# Fitting a minibinder to the surface of a ferredoxin-type protein

The surface this binder covers is built from two short helical stretches and their neighbouring loops, and it mixes oily side chains, positive charges and exposed backbone. It belongs to a 4Fe-4S ferredoxin-type domain-containing protein from Chloroflexota, and the sequence here may be a single domain of that protein.

Target sequence: MVNLRIDGGRCPPCLRCLAAIACLKGALVQERAGTPPVLDPDRCSGCGFCGPACPHDAVVEEEVPVHA

The starting minibinder, 80 residues long: STDEHVRVFRRIGLSERDIRNWRRHMRRLRRGRPVSRDAVRRTIIAIARAAAENGSDEDVPLANAGMKELLDLWEEVEAQ

Co-folded model of the target and the binder:
């Protein structure tokens, strides 16, 4: 399972968030233009498309330790 | 439908090459044939970029629907 977070130091934000548009599970949704996206980890499938979609690298993927 | 998604993709300025890629991926996945994660990712990002740059407020969710069909099929095939 992958935990996502928004790195506030890297997120400008954008008028239309490419990571949110690329997140098709509803886990990362930009509710208003020019705001950071809202993250719902319960909806995240771990597909990994949103991180590469952000040109600012503001979407960080953290792996949950499998041995824990 | 496929035709409705293509009309939206054209309206938001997605290139004919990227539209053709999306159609090809959809066709392969509907037949149970694998498409690489990178190919799907590149197509989804291309559509997302076109929607962000040129999409009307009405067109962005319609473009997302076409992207979601691709992702859902890809995940379904990968799970098999």
């Amino acid at each position: 399972m992958v935990n996502l977070r928004i790195d506030g130091g890297r997120c400008p934000p954008c008028l239309r968030c490419l990571a949110a548009i690329a997140c098709l599970k509803g886990a990362l949704v930009q509710e208003r233009a020019g705001t950071p996206p809202v993250l719902d980890p319960d909806r995240c499938s771990g597909c990994g498309f949103c991180g590469p979609a952000c040109p600012h690298d503001a979407v960080v993927e953290e792996e949950v330790p499998v041995h824990a | 439908s496929t035709d409705e998604h293509v009309r939206v993709f054209r309206r938001i300025g997605l290139s004919e090459r990227d539209i053709r890629n999306w159609r090809r991926h959809m066709r392969r996945l509907r037949r149970g044939r694998p498409v690489s994660r990178d190919a799907v990712r590149r197509t989804i990002i291309a559509i997302a970029r076109a929607a962000a740059e040129n999409g009307s407020d009405e067109d962005v969710p319609l473009a997302n629907a076409g992207m979601k069909e691709l992702l859902d099929l890809w995940e379904e095939v990968e799970a098999q």

The binder's third helix lies across the target's Leu18, Ile21, Ala22, Leu24, Phe49, Pro52 and Ala53. The loop that follows meets the target's Arg16, and the fourth helix runs back past Ile21 and Leu24 to Lys25. Every structure and binding effect described here is a computational prediction, with nothing measured. Each design adds one mutation to the best design so far, which at first is the starting sequence.

## 1. Position 68

With aspartate in place of the binder's Lys68, does the binder become less sticky toward the target? Yes, it is predicted to be less sticky. Lys68, in the fourth helix, only grazes the target's Leu24. The aspartate design has no reliable modelled pose, so its contacts cannot explain the loss. A short, negative side chain may sit poorly beside leucine, but that is a guess.

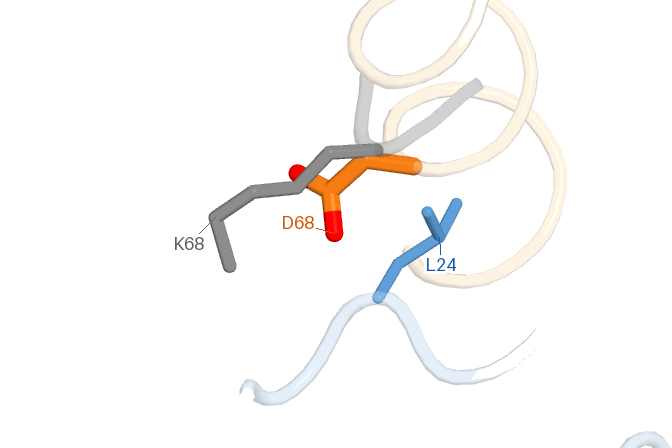
Aspartate in place of Lys68 near the target's Leu24, with the old side chain gray, the new one orange and target residues blue. Each close-up shows one of several predicted models, with close polar atoms joined by dashes; only those that persist from model to model count as bonds in the text.

## 2. Position 44

Does tryptophan in place of the binder's Ile44 help, hurt or make no difference? It hurts predicted binding. Ile44, in the third helix, nestles against the target's Leu24 and Phe49. Tryptophan is also hydrophobic but much larger, and may not fit between them. The resulting pose is too uncertain to confirm this.

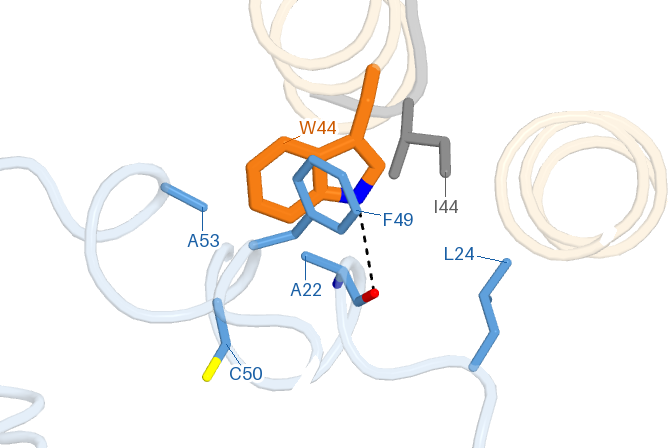
Tryptophan in place of Ile44, with the target's Ala22, Leu24, Phe49, Cys50 and Ala53.

## 3. Position 60

Would tryptophan in place of the binder's Val60 weaken or strengthen its grip? The predicted grip weakens. Val60, early in the fourth helix, rests against the target's Arg16. Aromatic rings can stack well on arginine, but no trustworthy pose emerges here. Crowding is a possible cause.

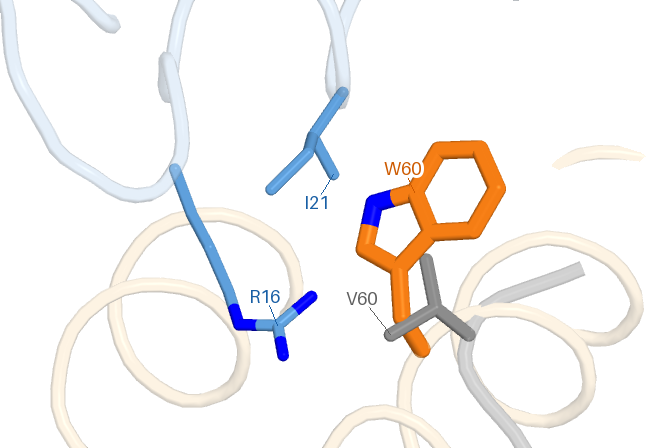
Tryptophan in place of Val60, with the target's Arg16 and Ile21.

## 4. Position 64

Put arginine in place of the binder's Asn64: is the binder now less sticky? No, it is predicted to be far stickier. From the fourth helix, asparagine hardly reaches the target's Ile21 and Leu24. Arginine lies against both and hydrogen-bonds to the backbone of the target's Ile21 and Cys23. Its long stem can cover oily surface while its tip donates to carbonyl oxygens, which may contribute to the gain. This becomes the best design so far, and Arg64 carries forward.

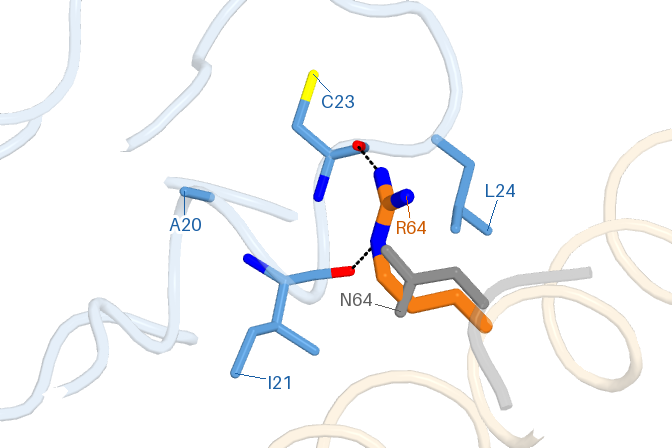
Arginine in place of Asn64, with the target's Ala20, Ile21, Cys23 and Leu24.

## 5. Position 51

How would you rate tyrosine in place of the binder's Ala51: helpful, harmful or neutral? Very harmful, by prediction. Ala51, late in the third helix, hydrogen-bonds through its backbone to the target's Arg16. Tyrosine keeps that bond and adds contact with the target's Ile21. However, the binder's Val60 and Arg64 no longer nestle against Ile21, and its Ala48 leaves the target's Ala22. The ring seems to win its contact by displacing neighbours.

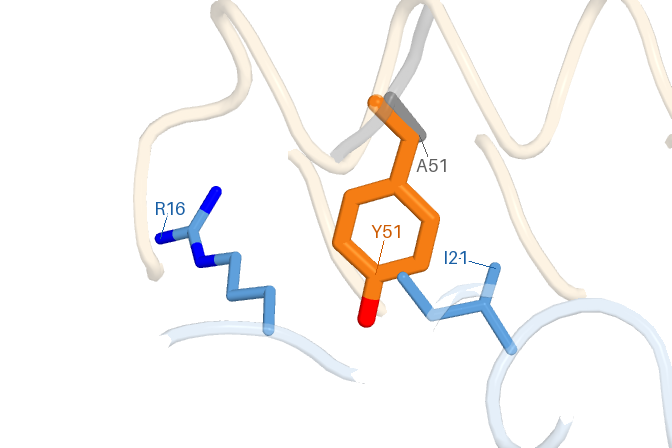
Tyrosine in place of Ala51, with the target's Arg16 and Ile21.

## 6. Position 41

Does tyrosine in place of the binder's Arg41 loosen or tighten the hold on the target? It loosens the modelled hold. Arg41, in the third helix, leans on the target's Phe49. Tyrosine does too, and adds a hydrogen bond to the backbone of the target's Cys47. Meanwhile the binder's Val40 loses Phe49, and its Ala51 loses the bond to Arg16. The stiff ring may shift the helix enough to be felt at its far end.

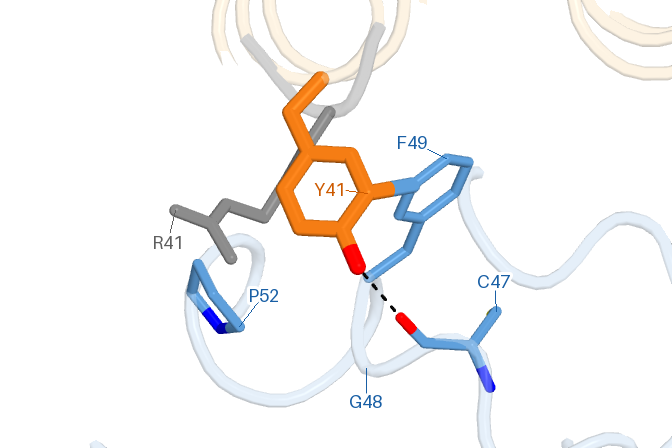
Tyrosine in place of Arg41, with the target's Cys47, Gly48, Phe49 and Pro52.

## 7. Position 41

With isoleucine in place of the binder's Arg41, does stickiness fall? No, the binder is expected to be about equally sticky. Isoleucine touches the target's Phe49 as arginine does, which suggests that this contact needs no positive charge. With nothing gained, Arg41 stays.

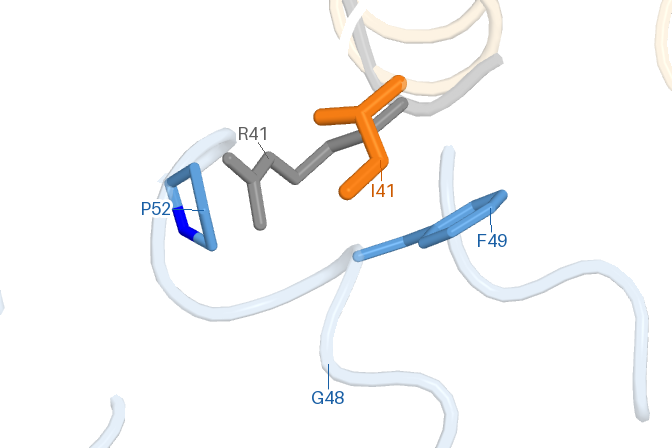
Isoleucine in place of Arg41, with the target's Gly48, Phe49 and Pro52.

## 8. Position 37

Is tyrosine in place of the binder's Arg37 a help, a hindrance or neither? It is a hindrance to predicted binding. Arg37, early in the third helix, lies against the target's Cys47 and hydrogen-bonds to the backbone of Gly46 and Cys47. Tyrosine keeps the Cys47 bond, gives up Gly46 and settles against the target's Phe49, which the binder's Val40 no longer touches. A new bond from the binder's Arg64 to the backbone of the target's Ala20 does not make up the difference. Arginine's flexible, forked tip probably suits this loop better than a lone hydroxyl does.

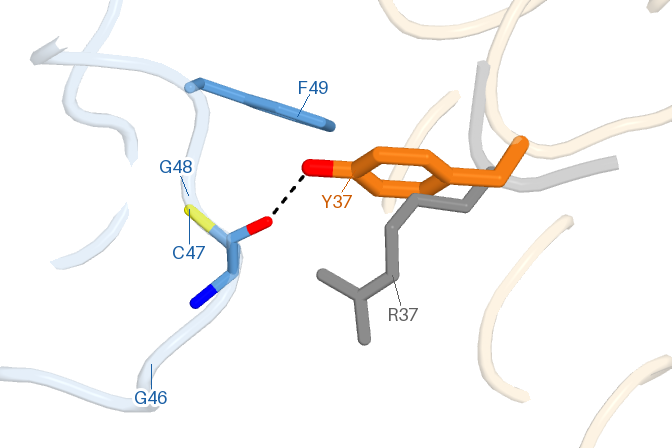
Tyrosine in place of Arg37, with the target's Gly46, Cys47, Gly48 and Phe49.

## 9. Position 55

What does phenylalanine in place of the binder's Gly55 do to the grip? It greatly weakens the predicted grip. Gly55 sits in the loop between the third and fourth helices, its backbone hydrogen-bonded to the target's Arg16. Phenylalanine preserves the bond and reaches the target's Leu15, while the binder's Asn54 gains a backbone bond to Arg16. These contacts do not explain the loss. Glycine can adopt backbone angles that strain other residues, and this turn may need that freedom.

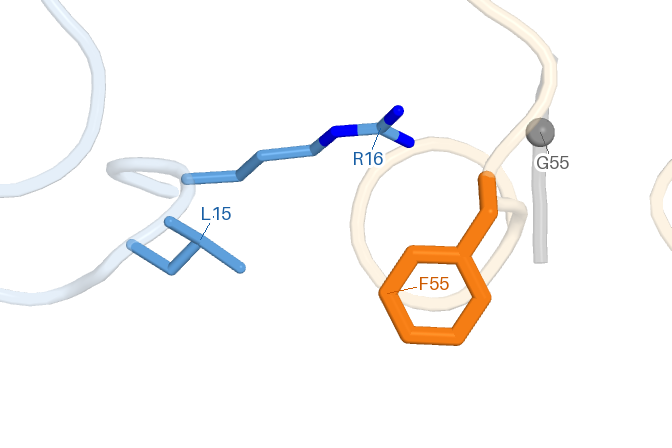
Phenylalanine in place of Gly55, with the old binder laid onto the new pose beside the target's Leu15 and Arg16.

## 10. Position 71

Does phenylalanine in place of the binder's Leu71 leave it less sticky? No, it comes out much stickier in the prediction. Leu71, in the fourth helix, touches the target's Leu24 and Phe49. Phenylalanine keeps both and extends to the target's Lys25 and Cys47. The binder's Trp74 also comes against Phe49, although its Arg64 slips off Leu24. The broad ring appears to fill a space that leucine only partly occupies. This is now the best design so far, carrying Arg64 and Phe71.

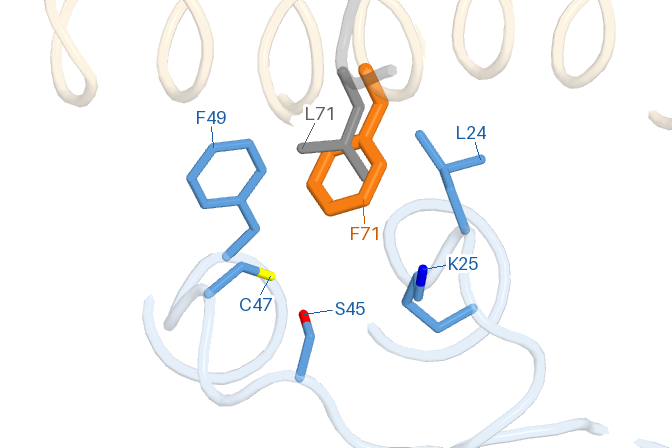
Phenylalanine in place of Leu71, with the target's Leu24, Lys25, Ser45, Cys47 and Phe49.

## 11. Position 67

Does leucine in place of the binder's Met67 help, hurt or change nothing? It hurts computed binding. Met67, in the fourth helix, spans the target's Ile21 and Leu24, whereas leucine reaches only Leu24. The binder's Ala51 and Ala52 also lose their backbone bonds to the target's Arg16. Methionine's longer, unbranched chain probably bridges a gap that leucine cannot.

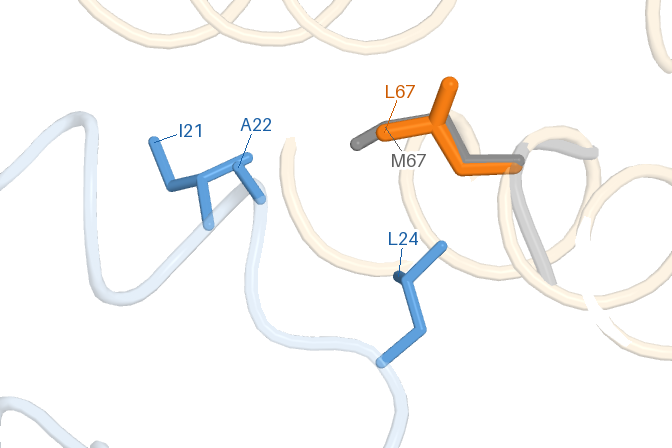
Leucine in place of Met67, with the target's Ile21, Ala22 and Leu24.

## 12. Position 64

Will valine in place of the binder's Arg64 weaken or strengthen the grip? Neither: the predicted grip is essentially unchanged. Arginine touches the target's Ile21 and bonds to the backbone of Ile21 and Cys23. Valine makes no such bonds and only brushes Ile21 and Leu24, and the binder's Val60 also loses Ile21. The contacts do not explain the tie, but it suggests that arginine's bonds are dispensable, at least with Phe71 present. Arg64 stays.

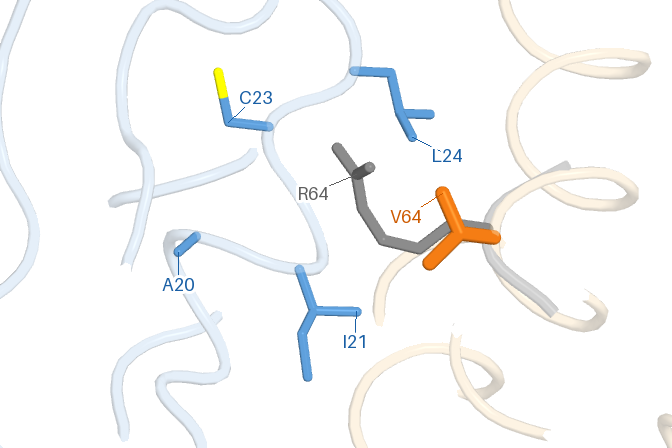
Valine in place of Arg64, with the target's Ala20, Ile21, Cys23 and Leu24.

## 13. Position 64

And with leucine in place of the binder's Arg64, is the binder less sticky? Yes, it is predicted to be far less sticky. Leucine still touches the target's Ile21, but arginine's hydrogen bonds disappear, as does the contact between the binder's Val60 and Ile21. Valine shares those losses without penalty, so they cannot be the whole story. Here the binder's Ala48 also leaves the target's Ala22, hinting that leucine's shape disturbs how the third helix sits.

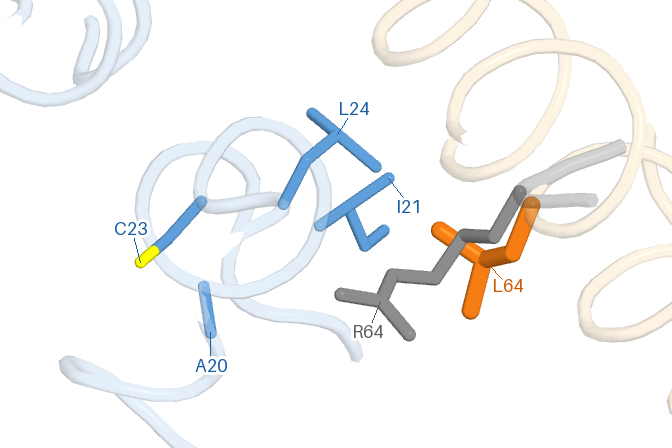
Leucine in place of Arg64, with the target's Ala20, Ile21, Cys23 and Leu24.

## 14. Position 64

Where does phenylalanine in place of the binder's Arg64 fall: better, worse or level? Predicted binding is worse, though the drop is smaller than with leucine. The ring meets the target's Leu24 instead of Ile21, forms none of arginine's bonds, and again the binder's Val60 loses Ile21. Perhaps this site accepts a slender, flexible side chain or a compact hydrophobic one, but struggles with broader oily groups.

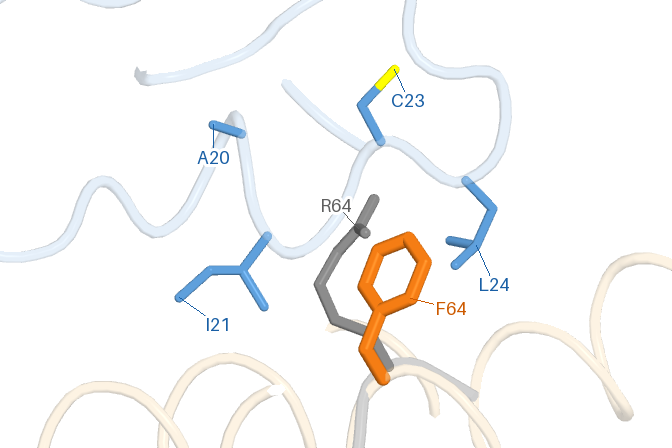
Phenylalanine in place of Arg64, with the target's Ala20, Ile21, Cys23 and Leu24.

## 15. Position 41

Does alanine in place of the binder's Arg41 slacken or firm up the grip? Neither, as the modelled grip stays about the same. In the best design so far, Arg41 touches the target's Phe49 and Pro52, and alanine retains only Phe49. With isoleucine also tolerated, this side chain seems to contribute little, and tyrosine's penalty more likely comes from disturbing other contacts. Arg41 is kept.

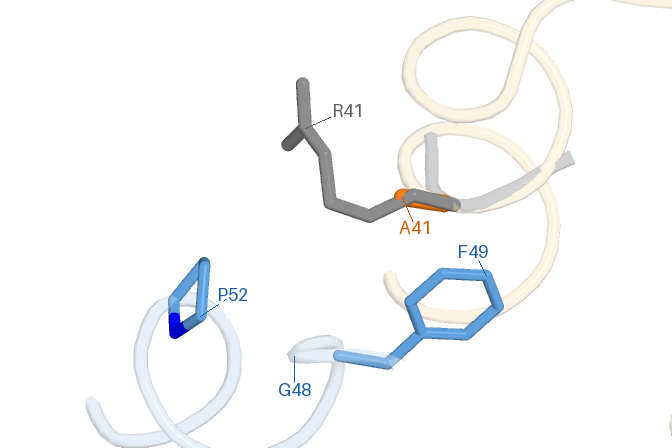
Alanine in place of Arg41, with the target's Gly48, Phe49 and Pro52.

## 16. Position 45

With valine in place of the binder's Ile45, does the binder lose stickiness? No, it is predicted to be about as sticky as before. Ile45, in the third helix, covers the target's Pro52 and Ala53. Valine, a carbon shorter, keeps only Ala53, so the Pro52 contact appears to matter little. The mutation is not carried forward.

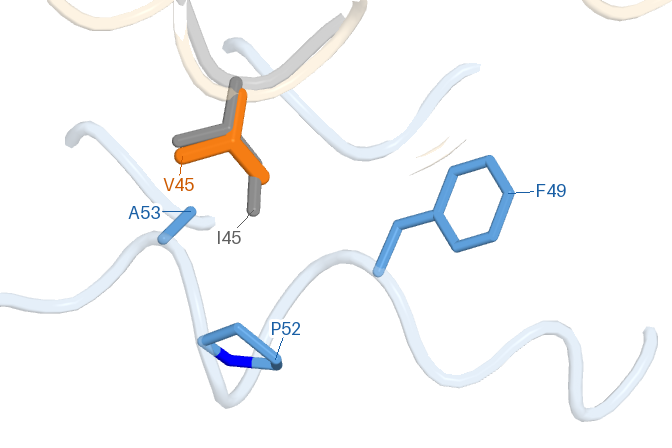
Valine in place of Ile45, with the target's Phe49, Pro52 and Ala53.

## What this target wants from a binder

The best design overall is design 10, with arginine in place of Asn64 and phenylalanine in place of Leu71. Its predicted binding is far better than that of the starting design, and its interface is modelled with confidence.

Final sequence: STDEHVRVFRRIGLSERDIRNWRRHMRRLRRGRPVSRDAVRRTIIAIARAAAENGSDEDVPLARAGMKELFDLWEEVEAQ

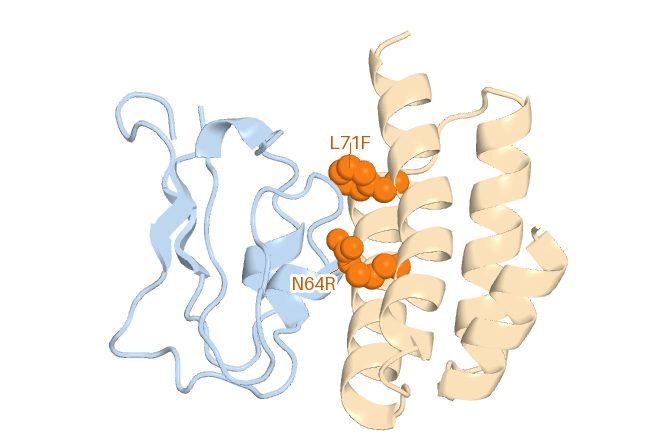
The whole final complex, with the target pale blue, the binder pale orange and the side chains that differ from the start as orange spheres.

The predictions favor a closely fitted hydrophobic centre over the target's Ile21, Ala22, Leu24 and Phe49. On the binder, that means a medium-sized isoleucine at 44, a flexible methionine at 67 and a phenylalanine ring at 71, with Val40, Ala48, Val60 and Trp74 around them. At 64 they favor arginine, though valine does about as well alongside Phe71.

Polar contacts frame this centre. The predictions favor arginine at binder position 37, facing the backbone of the target's Cys47, and a small alanine at 51 and glycine at 55, whose backbones engage the target's Arg16. Salt bridges from the binder's Asp57 to Arg16 and its Glu75 to Lys25 are present in the final model but untested. There is more freedom near the target's Pro52, where binder position 41 accepts arginine, isoleucine or alanine, and 45 accepts isoleucine or valine.

The predictions disfavor tyrosine at binder positions 37, 41 and 51, phenylalanine at 55 and 64, and leucine at 64 and 67. They also disfavor tryptophan at 44 and 60 and aspartate at 68, although those poses are uncertain. Above all, they favor added bulk only where there seems to be room for it, since a new contact can come at the cost of those already in place.